The starting design is a 112-residue nanobody that lies across a mostly helical surface of its target, a DUF924 domain-containing protein from Pseudomonadota, using its framework as well as all three CDR loops. Every structure and binding outcome here comes from computation, with no experiment behind it.

Target sequence: MAAYEDARADKMEQWKQQPESALALAILFDQFPRNMFRGSPRSFESDGLARDVAAQALDHDFDRQLSPEQRQFFYLPFMHSENLNDQKRCVDLYEKLGDEFASDFARQHHDIIERFGRFPHRNQVLGRDTTLEEAEFLKDHAGF

Starting nanobody: EVQLVESGGGLVQAGGSLRLSCVASGITIGDAILAWYRQPPGNERDWVATIVNEKTLYADSVKGRFTVSRDNAKNTLYLQMNSLEPEDTATYYCWDIQRDIWGQGTLVTVSS

Folding the sequences together gives this model.
């Protein structure tokens, strides 16, 4: 907990300046809350910070300095975004990677945001009312 | 098929040292993004360290005391813990971030 909170307080700014440390920080913000706060809105509380780290890393071409398998973790923050432009960016990034399975997964996320403007499977955790259309969708799509 | 198995935990006095091992099977750890997490009794898991290639990012609370290394020939990730404090008492887990696979954990108890 303390380590995660230190990172959120911007005490690790210098770690954004190198590919490996920026990747580790993006993973911390994107993955730690999902693992530690399962079933809580806190699962998503650092998603914006993850996107900020990832965006800065991409501006410096840090993903190109990592293996294809590793660089995907700069792209996941965009895949987790409920913003359509972030989703479009994510699809473009995965398609350039050349992994058809990952690209298809990215397109699935994009299509959900394009259709609903949000991820319906998060509605319960975030206290959002589920529409009838979303409820029908969720019958066949348990979430990611 | 993919497994991570932690070992090396135990009871140690404050100021002491332990080395934890995380043995992987079904994957090659050399290219993996791996992390150590810990869960103190009655608390949530907290991040300890993440290794990407040859670079390791450490939580401030363990920096200078803990060292991560890996031995590709043994397909094993290590956590060397020195200058242990009672606050380091926790179940320690290794995590393959890419595959979302956790080990079962190994308990470290630091007594004063």
């Amino acid at each position: 907990m303390a380590a995660y909170e230190d990172a959120r307080a911007d005490k690790m700014e210098q770690w954004k300046q190198q590919p490996e440390s920026a990747l580790a920080l993006a993973i911390l913000f994107d993955q730690f809350p999902r693992n530690m706060f399962r079933g809580s809105p806190r699962s998503f509380e650092s998603d914006g910070l993850a996107r900020d780290v990832a965006a800065q890393a991409l501006d410096h071409d840090f993903d190109r300095q990592l293996s294809p398998e590793q660089r995907q973790f700069f792209y996941l923050p965009f895949m987790h975004s409920e913003n359509l432009n972030d989703q479009k960016r994510c699809v473009d990034l995965y398609e350039k990677l050349g992994d058809e399975f990952a690209s298809d997964f990215a397109r699935q996320h994009h299509d959900i945001i394009e259709r609903f403007g949000r991820f319906p499977h998060r509605n319960q955790v975030l206290g959002r009312d589920t529409t009838l259309e979303e409820a029908e969708f969720l019958k066949d799509h348990a979430g990611f | 098929e993919v497994q991570l198995v932690e070992s090396g935990g135990g009871l140690v006095q404050a100021g002491g040292s332990l080395r934890l091992s995380c043995v992987a099977s079904g994957i090659t750890i050399g290219d993996a993004i791996l992390a150590w997490y810990r869960q103190p009794p009655g608390n949530e898991r907290d991040w300890v360290a993440t290794i990407v290639n040859e670079k390791t990012l450490y939580a401030d609370s363990v920096k200078g005391r803990f060292t991560v290394s890996r031995d590709n020939a043994k397909n094993t990730l290590y956590l060397q813990m020195n200058s242990l404090e009672p606050e380091d008492t926790a179940t320690y887990y290794c995590w393959d971030i890419q595959r979302d696979i956790w080990g079962q954990g190994t308990l470290v108890t630091v007594s004063s």

Numbering is sequential along each chain and follows no antibody scheme. Residues belong to the nanobody unless marked as the target's.

In the framework, Trp47 rests against target Met12, Trp15, Leu28 and Phe32, while Asp46 hydrogen-bonds to the target's N-terminal backbone. Ile33 in CDR1 and Ile97 in CDR3 share a hydrophobic patch formed by target Ile27 and Phe73. In CDR2, Leu57 lies on target Trp15, Ser21 and Ala24, and Asn53 hydrogen-bonds to target Gln70. Each mutant is made from, and compared with, the best design so far, called the parent sequence.

The first mutant changes isoleucine 33 to asparagine, asparagine 53 to threonine and tyrosine 58 to tryptophan. The modelled interaction gets weaker, and the nanobody sits differently. Asn33 still meets target Ile27 but loses target Gln70 and Phe73, while Thr53 trades the hydrogen bond for packing against target Glu69. Position 58 stays peripheral. A thinner hydrophobic patch and the missing bond could both contribute, and the parent sequence stays.

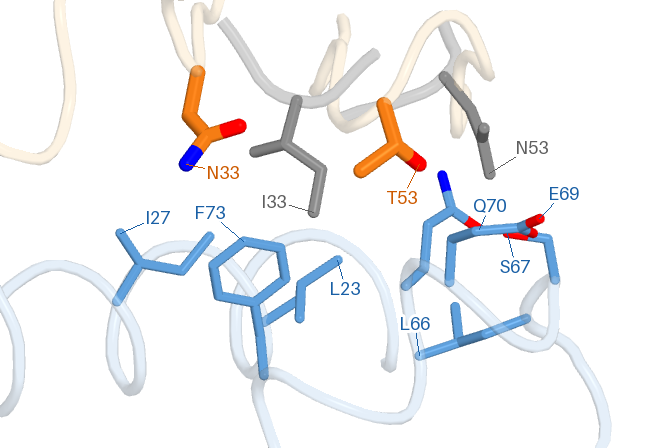
Isoleucine 33 to asparagine and asparagine 53 to threonine near target Ile27, Gln70 and Phe73, with old side chains gray, new ones orange and target residues blue. Only one of the repeated predictions is pictured each time, with dashes for its possible hydrogen bonds; a bond that most other predictions lack is treated as absent in the text.

Swapping aspartate 31 to arginine, lysine 55 to glutamine and arginine 99 to alanine is predicted to be very damaging. No reliable pose emerges, so any explanation must lean on the parent's contacts. There, Lys55 lies against target Glu20, and glutamine would remove a plausible charge attraction. Asp31 only grazes target Gln70, and Arg99 has no stable partner.

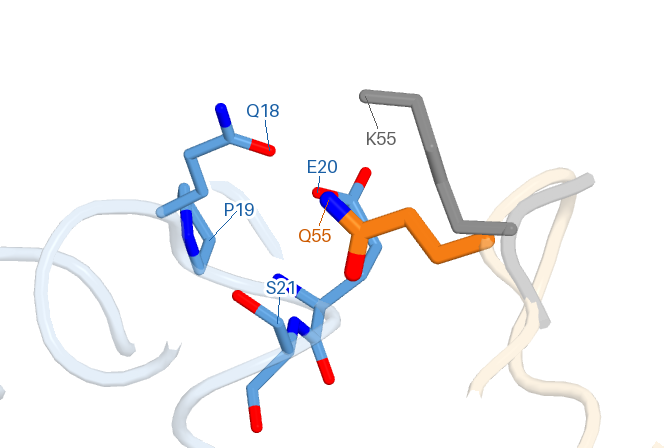
Lysine 55 to glutamine, overlaid on the parent's pose beside target Gln18 and Glu20.

With aspartate 31 to isoleucine, valine 52 to asparagine and tyrosine 58 to histidine, the modelled interaction gets much weaker. The nanobody cannot be placed with confidence. Of the three original residues, only Val52 packs appreciably, against target Glu20, so a polar amide may suit that spot poorly, though the other swaps could share the blame.

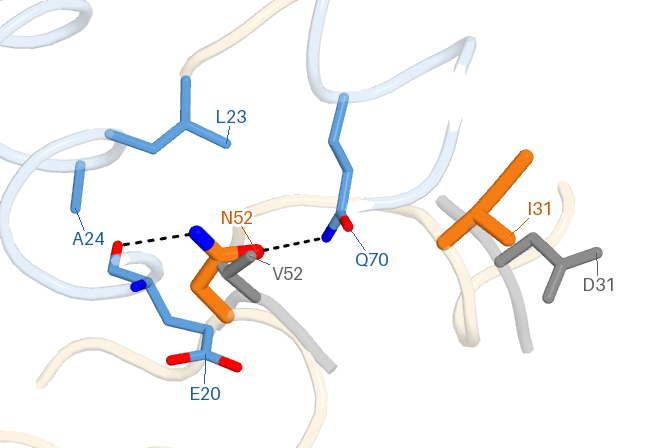
Valine 52 to asparagine and aspartate 31 to isoleucine, with target Glu20 and Gln70.

Changing aspartate 31 to arginine, glutamine 98 to methionine and arginine 99 to threonine is predicted to destabilize the complex severely. The parent's Gln98 leans on target Phe73, and methionine usually suits an aromatic neighbor, yet no dependable pose results. The contacts do not explain this.

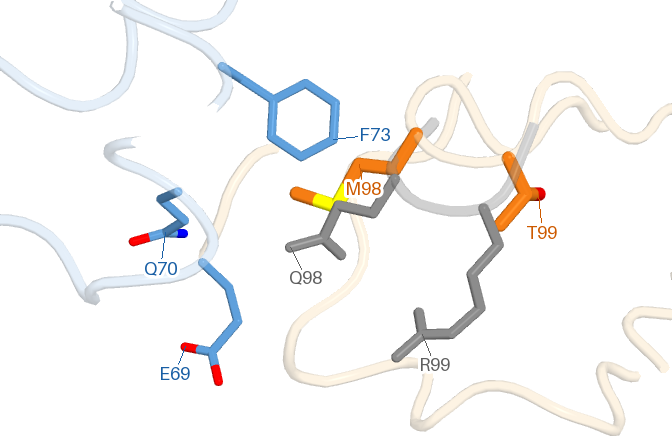
Glutamine 98 to methionine and arginine 99 to threonine near target Glu69 and Phe73.

The next mutant takes alanine 32 to arginine and threonine 56 to valine, and is predicted to be advantageous. Neither position holds a lasting contact with the target before or after. An effect on the shape of CDR1 or CDR2 is conceivable, but the interface offers no direct reason. Both swaps enter the parent sequence.

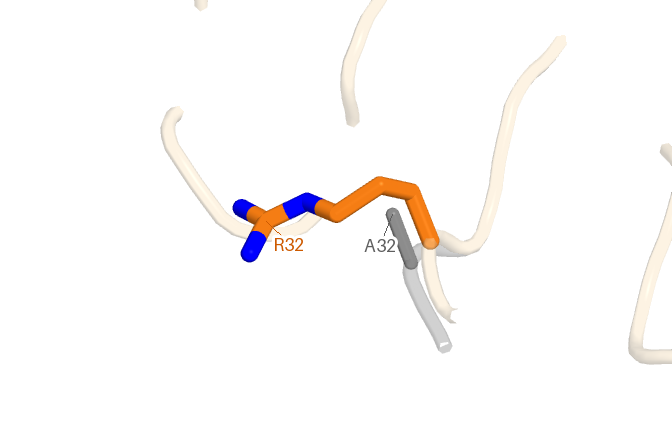
Alanine 32 to arginine, with no target residue near enough to draw.

Together, alanine 59 to glycine, isoleucine 97 to proline and aspartate 100 to asparagine are predicted to stabilize the complex. Pro97 keeps the packing against target Ile27 and Phe73, Gly59 still skims target Ala3, and Asn100 brushes the target's Arg38 as well as its Asn35. New packing appears elsewhere: Ile33 reaches target Leu23, Trp47 reaches target Ala3, and Trp95 reaches target Ile27. Proline restricts the backbone and may settle CDR3 into a closer fit, although its effect is not isolated. All three swaps are carried forward.

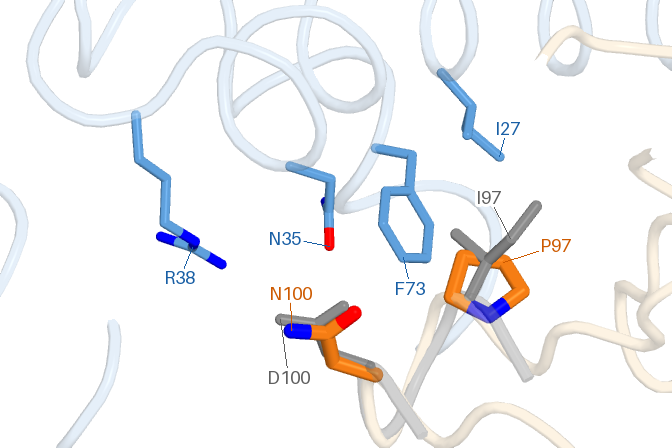
Isoleucine 97 to proline and aspartate 100 to asparagine among target Ile27, Asn35, Arg38 and Phe73.

Returning valine 56 to threonine, along with leucine 57 to histidine and tryptophan 95 to serine, makes the modelled interaction far weaker. Its geometry becomes uncertain. In the parent, Leu57 covers target Trp15 and Ala24, and Trp95 in CDR3 covers target Ile27 and Gln31. Histidine is more polar than leucine and serine is tiny beside tryptophan, so lost nonpolar packing is a likely cause.

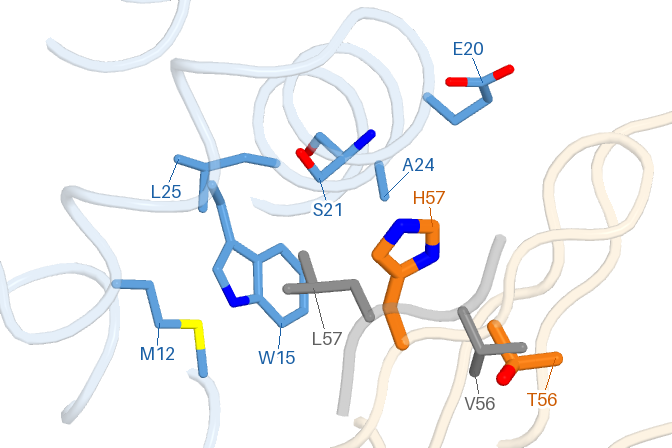
Leucine 57 to histidine and valine 56 to threonine near target Trp15 and Ala24.

A mutant pairing asparagine 53 to glutamate with leucine 57 to phenylalanine is predicted to be highly damaging. It yields no trustworthy pose. Glutamate replaces the hydrogen-bond partner of target Gln70 with a negative charge near an already acidic surface, and a rigid phenyl ring may crowd target Trp15 and Ala24.

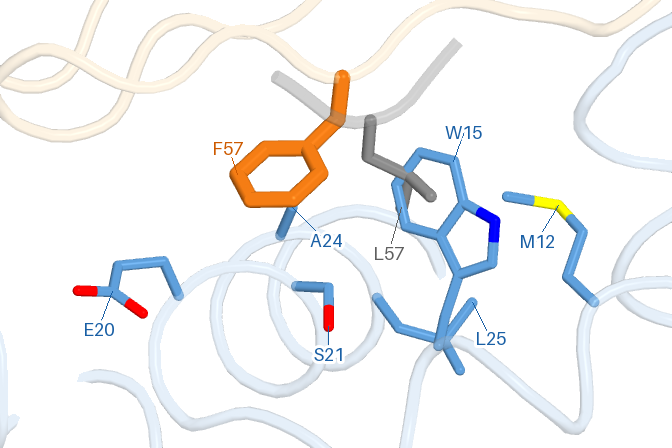
Leucine 57 to phenylalanine beside target Trp15, Ser21 and Ala24.

When the swaps are isoleucine 33 to phenylalanine, leucine 57 to phenylalanine and glycine 59 to lysine, the modelled interaction gets much weaker. No placement is convincing. All three add bulk, and Ile33 already fits among target Leu23, Ile27, Gln70 and Phe73. Overfilling is a reasonable guess, since a hydrophobic side chain must also match the available space.

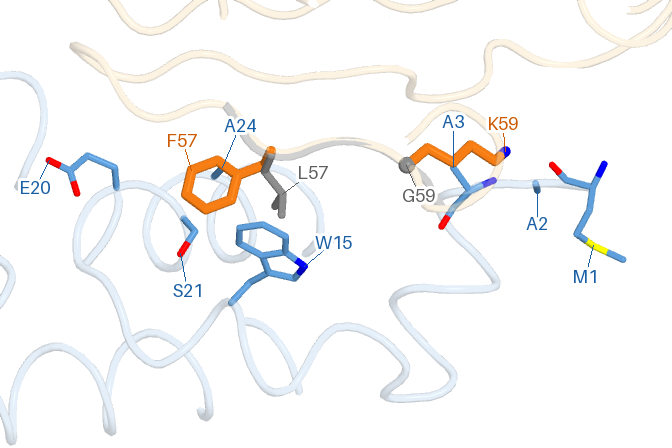
Leucine 57 to phenylalanine and glycine 59 to lysine, overlaid on the parent's pose near target Ala3 and Trp15.

Next come leucine 57 to valine, tyrosine 58 to phenylalanine and glycine 59 back to alanine. The modelled interaction gets stronger. Val57 retains target Trp15 and Ala24 and picks up target Ser21, while Phe58 grazes target Trp15 and Ala59 grazes target Ala3. Compact valine may fit this surface more easily, but leucine also reaches target Ser21 in the starting design, so that contact alone is a poor explanation. This mutant becomes the parent sequence.

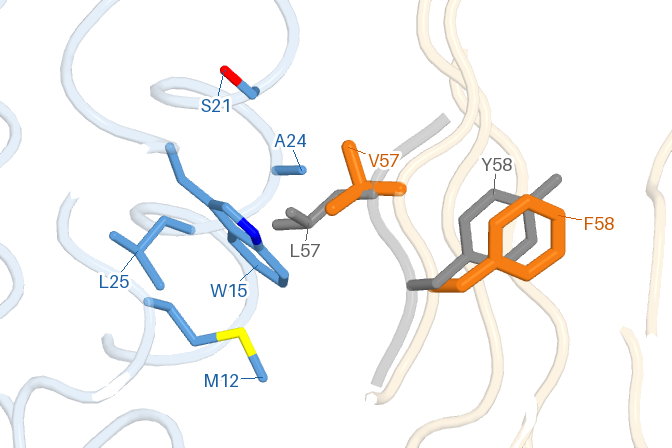
Leucine 57 to valine and tyrosine 58 to phenylalanine, with target Trp15, Ser21 and Ala24.

The combination of threonine 50 to valine, lysine 55 to arginine and phenylalanine 58 to serine is predicted to destabilize the complex. Val50 still meets target Ala24, and position 58 remains marginal. The parent's Lys55, however, hydrogen-bonds to target Gln18, whereas Arg55 only packs against target Gln18, Glu20 and Ser21. Trp102 also loses its hydrogen bond to target Asn35. These losses may outweigh what Trp47 gains, a bond to the backbone of target Ala3 and packing with target Tyr4.

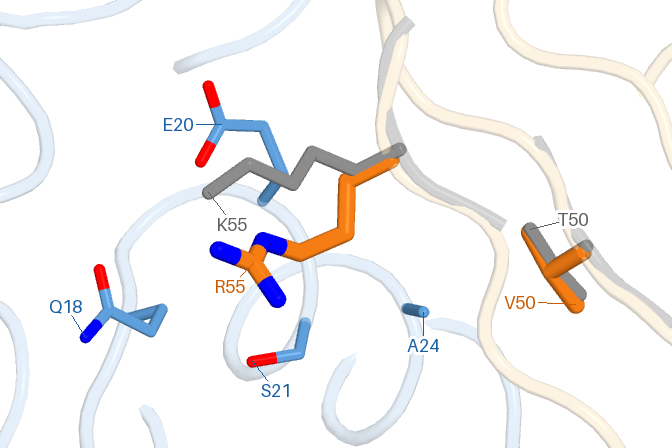
Lysine 55 to arginine and threonine 50 to valine near target Gln18, Glu20 and Ala24.

For lysine 55 to histidine, valine 57 to leucine and glutamine 98 to leucine, the prediction is a strongly destabilized complex. His55 stays against target Glu20 but loses the bond to target Gln18, and would be mostly uncharged. Leu57 keeps the same partners, Leu98 adds target Glu69, and Arg32 forms a salt bridge with that same glutamate. The extra contacts do not rescue the mutant, which suggests, without proving, that lysine's reach and charge matter.

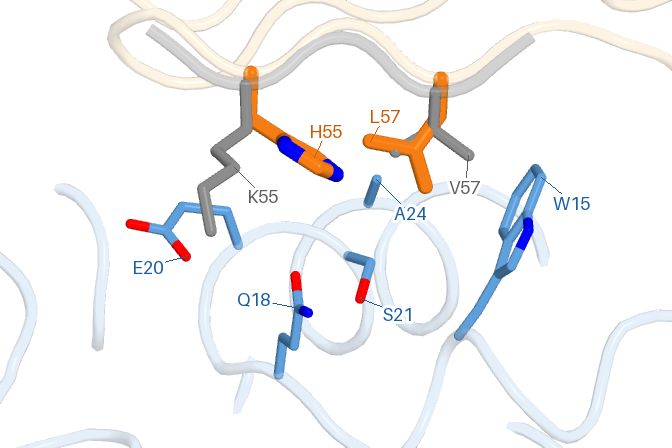
Valine 57 to leucine and lysine 55 to histidine beside target Trp15, Gln18 and Glu20.

Swapping isoleucine 33 to serine, valine 57 to asparagine and proline 97 to glutamate is predicted to be severely damaging, and leaves the pose unresolved. Each swap puts a polar group where a nonpolar one packed. Glutamate seems especially costly, because target Ile27 and Phe73 offer nothing to offset stripping water from its charge.

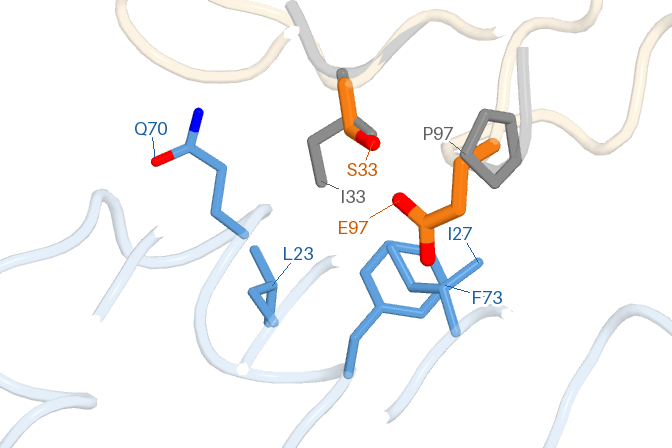
Proline 97 to glutamate and isoleucine 33 to serine, overlaid on the parent's pose by target Ile27 and Phe73.

With asparagine 53 to isoleucine and proline 97 to glutamine, the modelled interaction becomes far weaker. No reliable arrangement is found. The isoleucine side chain cannot hydrogen-bond to target Gln70, and glutamine probably loosens CDR3 while bringing an amide to the hydrophobic patch.

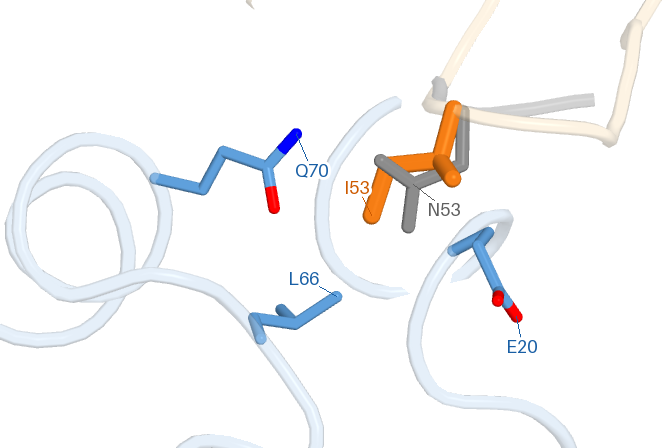
Asparagine 53 to isoleucine, overlaid on the parent's pose near target Glu20, Leu66 and Gln70.

Another mutant carries aspartate 31 to threonine, threonine 50 to tyrosine and proline 97 to aspartate. It is predicted to destabilize the complex greatly, and has no credible pose. The parent's Asp31 bonds to target Gln70 through a backbone hydrogen bond, which threonine could in principle preserve. Likelier problems are tyrosine's bulk against target Ala24 and aspartate's charge beside target Ile27 and Phe73.

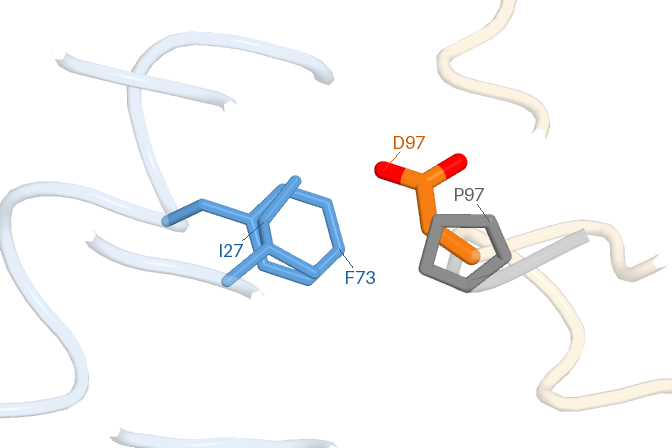
Proline 97 to aspartate, overlaid on the parent's pose with target Ile27 and Phe73.

Changing phenylalanine 58 to leucine, alanine 59 to serine and proline 97 to histidine makes the modelled interaction much weaker. Positions 58 and 59 keep their faint contacts. His97 holds target Ile27 but loses target Phe73, and Trp95 comes away from target Ile27. Both losses fall in CDR3, consistent with proline helping to position its neighbors.

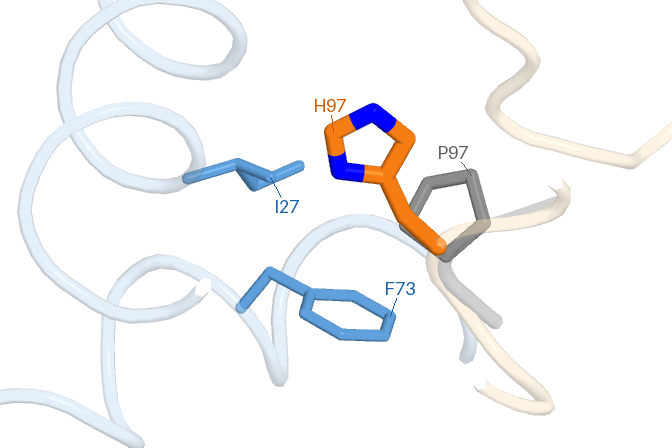
Proline 97 to histidine beside target Ile27 and Phe73.

The swaps threonine 50 to tyrosine, valine 52 to glutamine and proline 97 to leucine are predicted to be very damaging. The placement is again uncertain. Larger residues at 50 and 52 may crowd target Ala24 and Glu20. Leucine resembles the isoleucine that packs at 97 in the starting design, so CDR2 is a plausible source of trouble, alongside the loss of proline's rigidity.

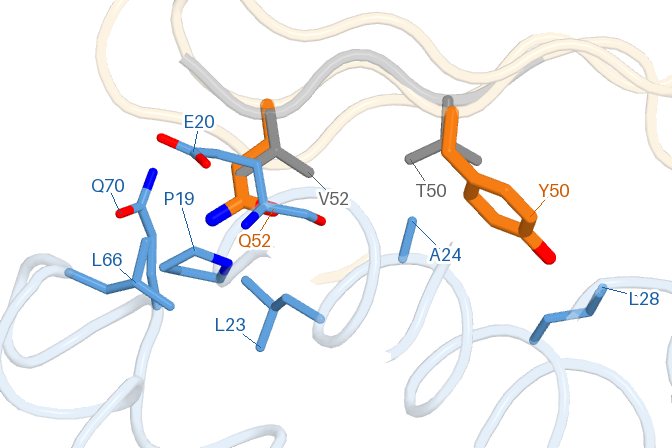
Valine 52 to glutamine and threonine 50 to tyrosine, overlaid on the parent's pose near target Glu20 and Ala24.

Pairing valine 52 to histidine with glutamine 98 to asparagine leaves the modelled interaction far weaker, without a dependable pose. Histidine may be too large or polar where valine meets target Glu20, and the shorter asparagine may fail to reach target Phe73.

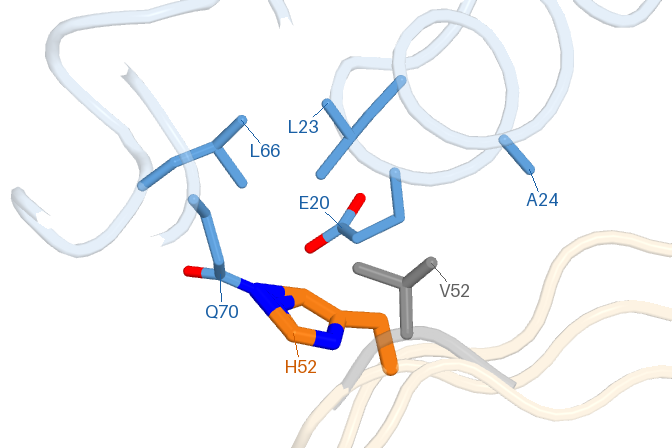
Valine 52 to histidine among target Glu20, Leu23 and Ala24.

The best design is therefore the parent sequence that emerges from the tenth mutant, and its modelled interaction is far stronger than the starting design's. It carries alanine 32 to arginine, threonine 56 to valine, leucine 57 to valine, tyrosine 58 to phenylalanine, isoleucine 97 to proline and aspartate 100 to asparagine.

Final nanobody: EVQLVESGGGLVQAGGSLRLSCVASGITIGDRILAWYRQPPGNERDWVATIVNEKVVFADSVKGRFTVSRDNAKNTLYLQMNSLEPEDTATYYCWDPQRNIWGQGTLVTVSS

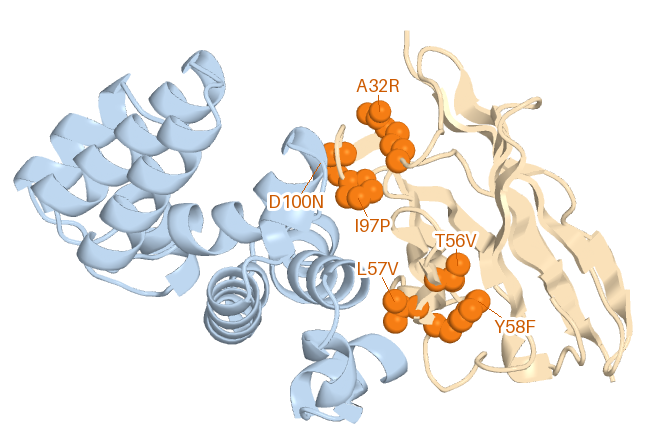
The whole final complex, with the target pale blue, the nanobody pale orange and side chains that differ from the start as orange spheres.

Against this target, the predictions favor closely fitted nonpolar side chains on two patches. Ile33, Trp95 and Pro97 cover the area around target Ile27 and Phe73, while Trp47 and Val57 flank target Trp15. Small residues such as Thr50 and Val52 suit the helix bearing target Glu20 and Ala24. Around this core, the predictions favor hydrogen bonds: Asp46 to the target's N-terminal backbone, Asn53 to target Gln70, Lys55 to target Gln18, and Asn100 and Trp102 to target Asn35. They disfavor aromatic bulk at 33, 50, 52 and 57, polar or charged replacements at 33, 52, 57 and 97, and giving up Asn53 or Lys55. Because every mutant combines swaps, each of these preferences remains an inference.